Reading a nanobody interface on a RelE/ParE family toxin, one mutant at a time

The target is a type II toxin-antitoxin system RelE/ParE family toxin from Actinomycetes; the chain used here may be one domain of it.

Target sequence: MADVRFDSEPYVVYTELEKRVSSDLLAGIDDALDLLEEDPGDARVRRRSFRDGLWGIPVRDRIDDWLIVWEFHDTMPDAVVIRYLGTDPFA

The binder is a nanobody, a single antibody domain that reaches its target mainly through three loops, CDR1, CDR2 and CDR3. Residues are numbered sequentially along each chain shown, not by an antibody scheme.

Starting design: EVQLVESGGGLVQPGGSLRLSCAASGFTFSDHVMSWVRQAPGKGLEWVSYIFGQSGRANYADSVKGRFTISRDNSKNTLYLQMNSLRAEDTASYYCARVTEDGEGYDVWGQGTLVTVSS

In silico complex, binder last:
């Protein structure tokens, strides 16, 4: 089980999503984060590969697809960090 | 007036359990990330846990993982900390705190509730 932590910008995005009336996107994001927490080695949380062990998880939305970008924490071996949460700039 | 009021502290033996409560008022509780922070006697502040407003997703300090559970009841404007398998090093004043919008600090604090773990 990994500890999922957020950088400041993804933290702000996540808290803003929680305030929305519709939670379909947040439910998809939470499903992805649950998989990441359960096993960061799961192929479903490594759908995209960036430099230096930086991984991407696509999350579908009705209007714009979203992307979660994460990597392992520098100093905490059981932690991962969400570096980006937002609309997918590659879609 | 924005207020946080902790309760539930007390004396407990090692291996015991306690449940802390924090009553919130004067703000929209469900919109805010809430945190527990503790201070052992003569020591600095140590973050314990936080919980998101709606999703209930939570994170814990390594020192309390598997033993403590943060939770909230948004209908009662109350934050909780269930502390199990308590140890002497858990002895501290426990503070309820509201996390800032940018996630980098705390802008509202309670008065604290003392937990003493001793035989």
């Amino acid at each position: 089980m990994a500890d999922v932590r957020f950088d400041s910008e993804p933290y702000v995005v996540y808290t803003e999503l929680e305030k929305r009336v519709s939670s379909d996107l947040l439910a998809g994001i939470d499903d992805a984060l649950d998989l990441l927490e359960e096993d960061p080695g799961d192929a479903r949380v490594r759908r995209r590969s960036f430099r230096d062990g930086l991984w991407g998880i696509p999350v579908r939305d009705r209007i714009d697809d979203w992307l979660i970008v994460w990597e392992f924490h520098d100093t905490m071996p059981d932690a991962v960090v969400i570096r980006y949460l937002g609309t997918d700039p590659f879609a | 007036e924005v207020q946080l009021v902790e309760s539930g502290g007390g004396l407990v033996q090692p291996g015991g359990s306690l449940r802390l409560s924090c009553a919130a008022s004067g703000f929209t509780f469900s919109d805010h990330v809430m945190s527990w922070v503790r201070q052992a006697p003569g020591k600095g502040l140590e973050w314990v846990s936080y919980i998101f407003g709606q999703s209930g997703r939570a994170n814990y300090a390594d020192s309390v993982k598997g033993r403590f559970t943060i939770s909230r009841d948004n209908s009662k404007n109350t934050l909780y900390l269930q502390m199990n398998s308590l140890r002497a090093e858990d002895t501290a004043s426990y503070y309820c705190a509201r996390v800032t919008e940018d996630g980098e600090g705390y802008d509202v604090w309670g008065q604290g509730t003392l937990v003493t773990v001793s035989s």

No experiment stands behind what follows: structures, contacts and effects on binding all come from a model's predictions.

In the starting pose, CDR2 does much of the work. The binder's Phe52 lies among Phe6, Tyr11, Tyr14, Thr15 and Glu18 of the target, while its Arg57 forms salt bridges with the target's Asp30, Asp34 and Glu37. Beside them, the binder's Gln54 and Ser55 meet Glu18. CDR1 contributes Asp31, near the target's Lys19, and Val33, against Tyr11. From CDR3, Glu101 pairs with Lys19 but also sits near the acidic Glu16, and Glu104 hydrogen-bonds to Ser8.

Each mutant below is built on the best design so far and compared with it.

1. What happens when N59L in CDR2 is combined with V99N in CDR3? The binder's Asn59 hydrogen-bonds through its side chain to the target's Asp3 and to the backbone of Val4; Val99 only grazes Tyr11. The mutant scores above the starting design and becomes the best design so far. Leu59 gives up both hydrogen bonds and rests against Asp3 and Arg5, Asn99 still only grazes Tyr11, and framework Trp47 loses its contact with Arg5. One possible reason is that leucine's greasy surface covers the long side chain of Arg5, but the two mutations are not separated.

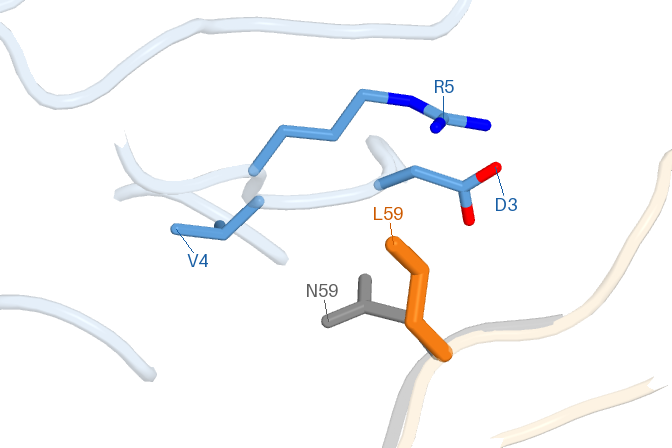
Close-up of N59L, with the old side chain in gray, the new one in orange and the target's Asp3, Val4 and Arg5 in blue. Here and below, any dashes link polar atoms that lie close in one sampled model; a bond that most other predictions lack is treated as absent in the text.

2. Can CDR2 take two larger side chains, F52Y and S55W? Phe52 sits among Phe6, Tyr11, Tyr14, Thr15 and Glu18 of the target, and Ser55 hydrogen-bonds to Tyr14 and Glu18. This mutant scores far below the best design so far, which stays as it was. The model cannot place it reliably, so there are no new contacts to interpret. Tyrosine's added hydroxyl may be unwelcome in a largely aromatic patch, though S55W could equally be at fault.

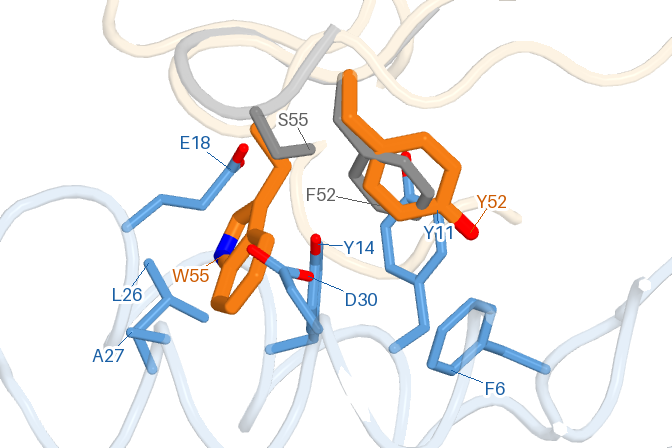
F52Y and S55W laid onto the earlier design's pose, with target residues Phe6, Tyr11, Tyr14, Glu18, Leu26, Ala27 and Asp30.

3. How does the edge of the interface respond to D31W in CDR1 with Q54K in CDR2? Asp31 lies against the target's Lys19, and Gln54 lies against Glu18, to which its backbone also hydrogen-bonds. Predicted binding strengthens, and both mutations are carried forward. Trp31 still covers Lys19, and Lys54 keeps the same contacts with Glu18. The likely gain at 54 is charge, since a positive lysine now faces a negative glutamate; what Trp31 adds cannot be told apart.

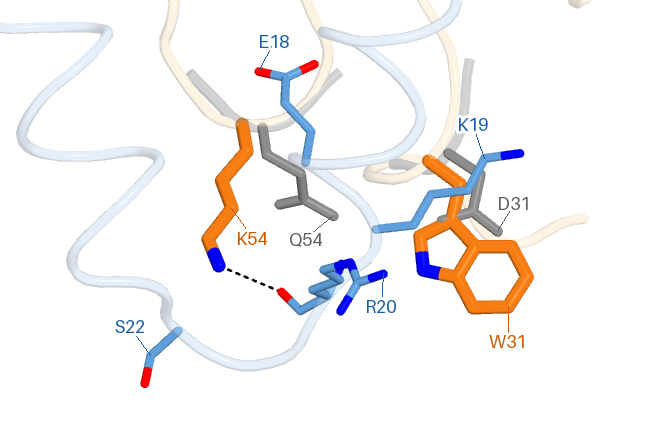
Close-up of D31W and Q54K, with target residues Glu18, Lys19, Arg20 and Ser22.

4. Next to that lysine, what do G53H and K54A do together? Gly53 offers only a backbone hydrogen bond to the target's Glu18, and Lys54 lies against the same residue. The mutant is predicted to weaken binding greatly, so neither mutation is kept. On paper His53 gains a good deal, reaching Glu18, Lys19 and the backbone of Thr15, while Ala54 still touches Glu18. The contact list therefore does not explain the drop; the loss of lysine's positive charge beside Glu18 may contribute.

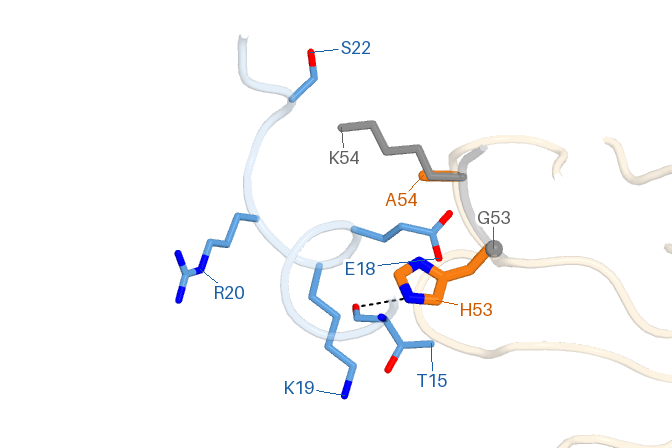
Close-up of G53H and K54A, with target residues Thr15, Glu18, Lys19, Arg20 and Ser22.

5. Could a greasy side chain stand in for the arginine of CDR2, in a mutant carrying G53A and R57I? Arg57 forms salt bridges with the target's Asp30, Asp34 and Glu37, hydrogen-bonds to the backbone of Asp30 and lies along Leu33; Gly53 has its backbone bond to Glu18. The result scores far below the best design so far, which is unchanged. No trustworthy pose emerges. Isoleucine could still meet Leu33 but has no charge to offer three acids, a probable part of the trouble, with G53A a second suspect.

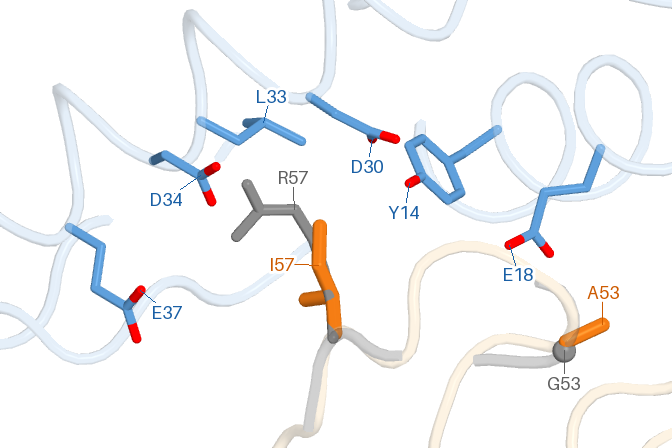
Close-up of G53A and R57I, with target residues Tyr14, Glu18, Asp30, Leu33, Asp34 and Glu37.

6. What becomes of the aromatic patch under F52P, joined by E104D in CDR3? Phe52 touches the target's Phe6, Tyr11, Tyr14 and Thr15, and Glu104 hydrogen-bonds to Ser8. Predicted binding is much weaker, and the best design so far stands. The mutant's position on the target is uncertain, so its contacts cannot be read. Proline is smaller than phenylalanine and not aromatic, which probably leaves the patch poorly filled; the shorter Asp104 may also matter.

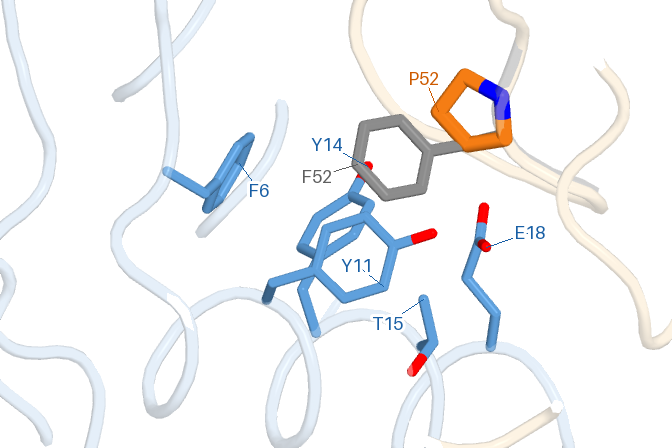
F52P laid onto the earlier design's pose, with target residues Phe6, Tyr11, Tyr14, Thr15 and Glu18.

7. Would an aromatic ring serve in place of Arg57, if R57Y came with W31Q? Arg57 holds its cluster of acids, Asp30, Asp34 and Glu37, and Trp31 in CDR1 covers the target's Lys19. The answer is a score far below the best design so far, and both mutations are dropped. Again the model offers no dependable pose. Tyrosine is large but uncharged, so the acids probably lose their partner; the share owed to W31Q is unknown.

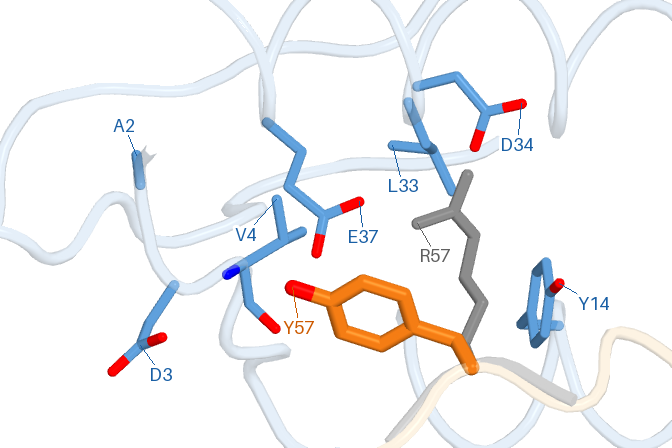
R57Y laid onto the earlier design's pose, with target residues Ala2, Asp3, Val4, Tyr14, Leu33, Asp34 and Glu37.

8. With K54N alone, does a polar but neutral side chain do the job of lysine? Lys54 lies against the target's Glu18 and hydrogen-bonds to it through its backbone. This mutant scores below the best design so far, and lysine stays. Asn54 keeps both contacts and even adds a side-chain hydrogen bond to the backbone of Glu18. Since this is a single mutation, the loss belongs to position 54, and the missing positive charge is the simplest explanation.

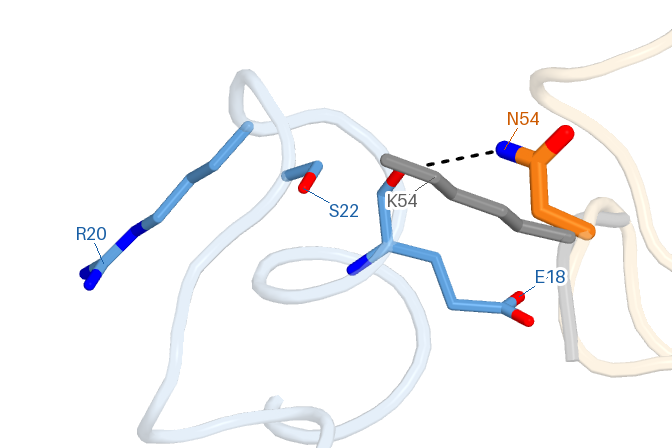
Close-up of K54N, with target residues Glu18, Arg20 and Ser22.

9. What does S55K do by itself? Ser55 in CDR2 hydrogen-bonds to Tyr14 and Glu18 of the target. The mutant is predicted to strengthen binding and becomes the best design so far. Lys55 gives up the side-chain bonds to Tyr14 and Glu18, keeps the backbone bond to Glu18, lies against Asp30 and forms a salt bridge with Asp34. Arg57 now hydrogen-bonds to Tyr14. A positive charge brought to an acidic patch is the likely benefit, and here one mutation earns the credit.

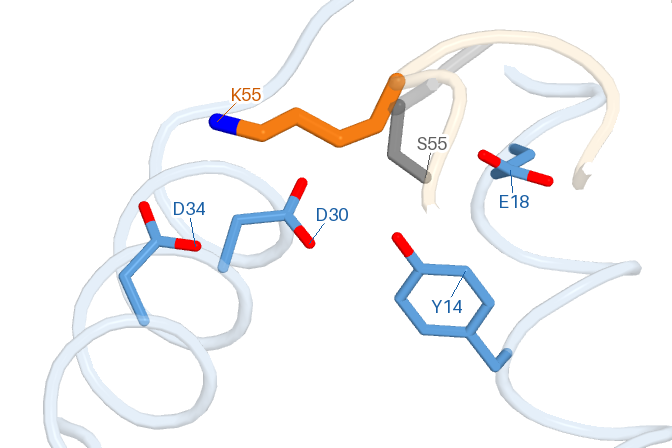
Close-up of S55K, with target residues Tyr14, Glu18, Asp30 and Asp34.

10. Does F52Y fare differently beside R57M? Phe52 sits in its aromatic patch, and Arg57 binds Asp30, Asp34 and Glu37, now with Tyr14 as well. The mutant falls far below the best design so far, which is kept. Its pose is not reliable. Methionine has length without charge, so the acids are probably left unanswered, while Tyr52 may add to the harm.

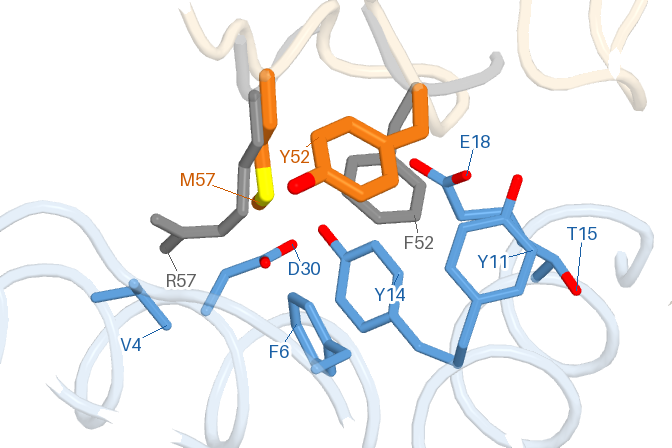
F52Y and R57M laid onto the earlier design's pose, with target residues Val4, Phe6, Tyr11, Tyr14, Thr15, Glu18 and Asp30.

11. Can histidine, a smaller and more polar ring, replace Phe52 when E101L changes CDR3 too? Phe52 meets Phe6, Tyr11, Tyr14 and Thr15; Glu101 has a salt bridge with the target's Lys19 but lies near its Glu16. Predicted binding weakens greatly, and nothing is carried forward. The pose is too uncertain to read. Histidine's polarity may suit the patch poorly, and leucine cannot pair with Lys19; either could be responsible.

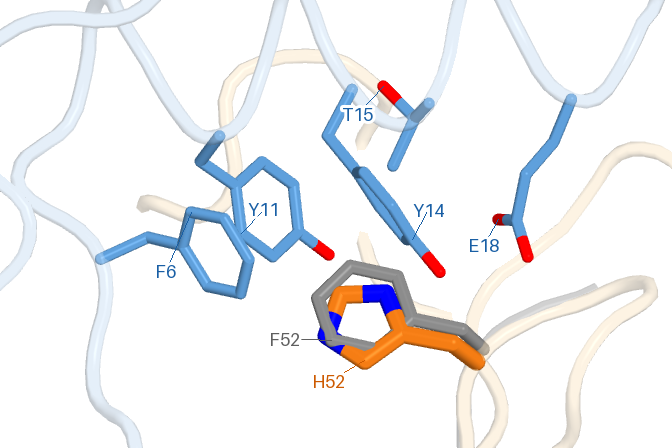
Close-up of F52H, with target residues Phe6, Tyr11, Tyr14, Thr15 and Glu18.

12. What if G53E puts an acid in CDR2 while R57S removes the arginine? Gly53 hydrogen-bonds to the target's Glu18 through its backbone, and Arg57 holds Tyr14 and the acids. The score lands far below the best design so far, which remains in place. No clear pose is predicted. Both changes make the binder less positive where the target is acidic, a plausible cause that does not divide the blame.

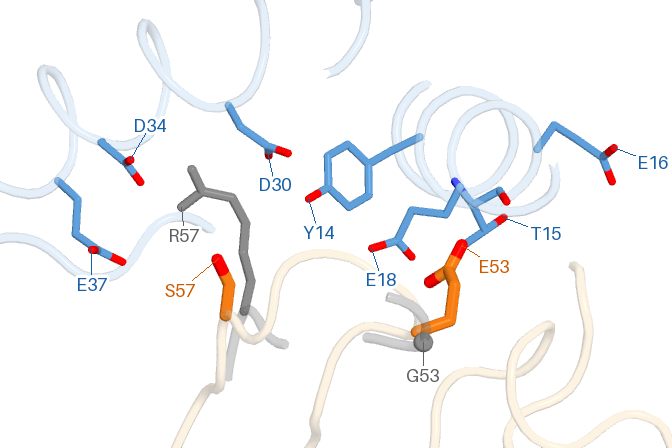
G53E and R57S laid onto the earlier design's pose, with target residues Tyr14, Thr15, Glu16, Glu18, Asp30, Asp34 and Glu37.

13. Is the awkwardly placed Glu101 better as tyrosine, in a mutant with E101Y and W31M? Glu101 pairs with Lys19 yet sits near Glu16, and Trp31 covers Lys19. The pair is predicted to weaken binding severely, so both residues revert. Tyr101 touches Val12 and hydrogen-bonds to Glu16, Met31 still reaches Lys19, and Arg57 gains Phe6. Against that, the salt bridges from Glu101 to Lys19 and from Lys55 to Asp34 vanish, as does the bond from Arg57 to Tyr14. Lost charge pairing is the likelier reason.

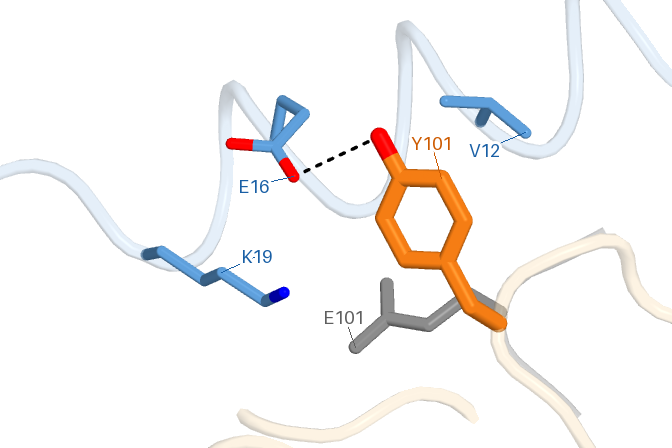
Close-up of E101Y, with target residues Val12, Glu16 and Lys19.

14. How much freedom is there in two greasy positions, tested by V33L in CDR1 and L59P in CDR2? Val33 touches the target's Tyr11, and Leu59 rests on Asp3 and Arg5. This mutant scores far below the best design so far, which carries on unchanged. Its pose cannot be trusted. Proline is smaller and more rigid than leucine, which may disturb CDR2, but V33L is not ruled out.

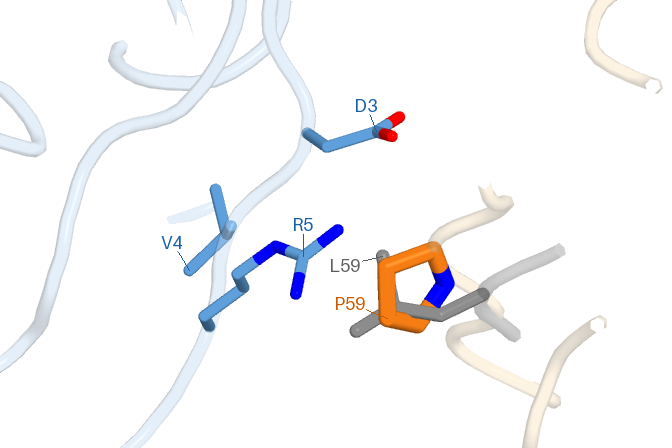
Close-up of L59P, with target residues Asp3, Val4 and Arg5.

15. Do A58S in CDR2 and T100S in CDR3 matter, given how little they touch? Ala58 has no steady contact with the target, and Thr100 only skims Tyr11. The mutant scores above the best design so far and takes its place. Ser58 still has no steady contact and Ser100 still only skims Tyr11, so the contacts do not explain the gain, nor show which serine brings it.

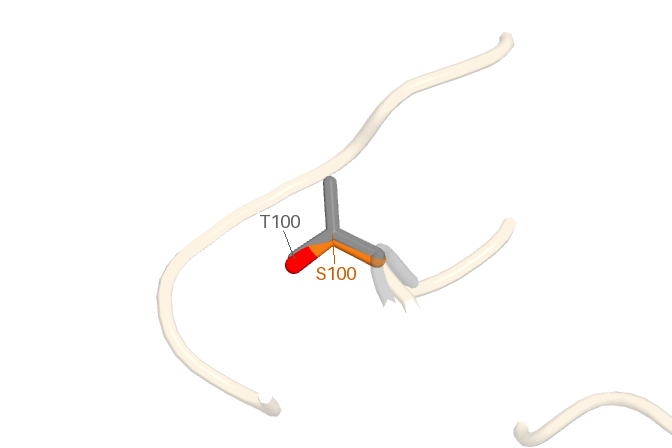
Close-up of T100S, with no target residue close enough to be drawn.

16. What is the effect of returning two positions to their starting residues, through W31D and K55S? Trp31 covers the target's Lys19; Lys55 lies against Asp30 and pairs with Asp34. Predicted binding is weaker, and both mutations are rejected. Asp31 still touches Lys19, and Ser55 regains its hydrogen bonds to Tyr14 and Glu18, but the salt bridge to Asp34 goes, along with a bond from Lys54's side chain to the backbone of Arg20. Losing lysine's charge at 55 probably accounts for some of this, in line with S55K alone.

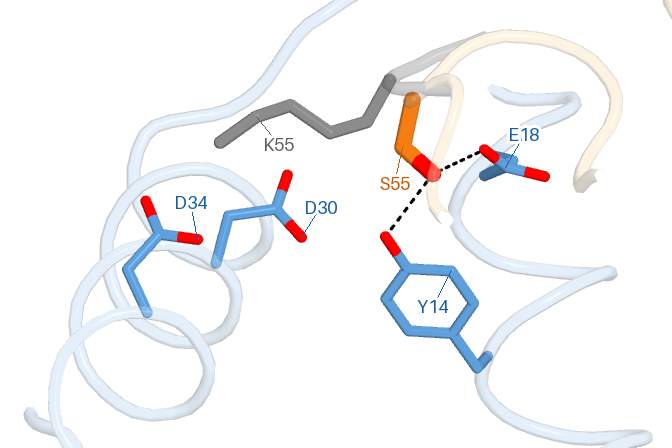
Close-up of K55S, with target residues Tyr14, Glu18, Asp30 and Asp34.

The overall best is the mutant with A58S and T100S, which also carries D31W, Q54K, S55K, N59L and V99N. It scores far above the starting design, and its predicted interface is confident.

Final design: EVQLVESGGGLVQPGGSLRLSCAASGFTFSWHVMSWVRQAPGKGLEWVSYIFGKKGRSLYADSVKGRFTISRDNSKNTLYLQMNSLRAEDTASYYCARNSEDGEGYDVWGQGTLVTVSS

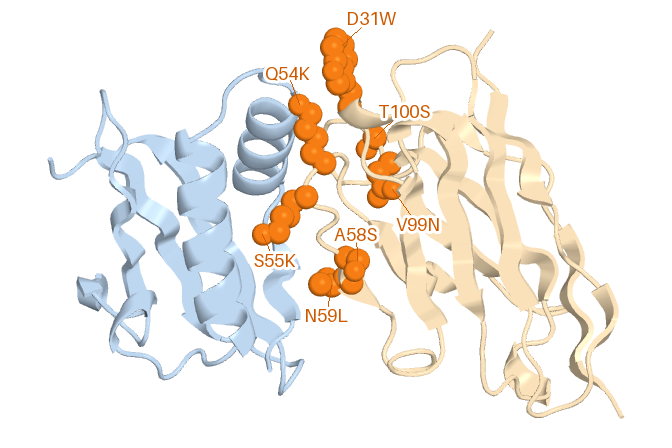
The whole final complex, target in pale blue and binder in pale orange, with the side chains that differ from the start as orange spheres.

What does this target want from a binder? Above all, the predictions favor positive charge in CDR2, facing the acids Glu18, Asp30, Asp34 and Glu37. The clearest evidence is at 55, where lysine alone helps, and at 54, where replacing lysine with asparagine alone hurts. Arg57 looks just as important: isoleucine, tyrosine, methionine and serine all fail there, though always with a second mutation.

Position 52 appears to need phenylalanine against Phe6, Tyr11 and Tyr14, since tyrosine, proline and histidine all come out far worse, again in company. Gly53 is best left alone on similar evidence: alanine, histidine and glutamate each appear only in poor pairs. At 59, leucine over Asp3 and Arg5 is favored and proline is not, while at 31 tryptophan over Lys19 belongs to every best design since it arrived; neither position was tested alone. Glu101, paired with Lys19, is also worth keeping, with the same caution.

The things to avoid are neutral or acidic replacements for the basic residues of CDR2, and polar or smaller ones for Phe52. A longer contact list is not a safe guide either: G53H with K54A gains contacts and still scores far lower.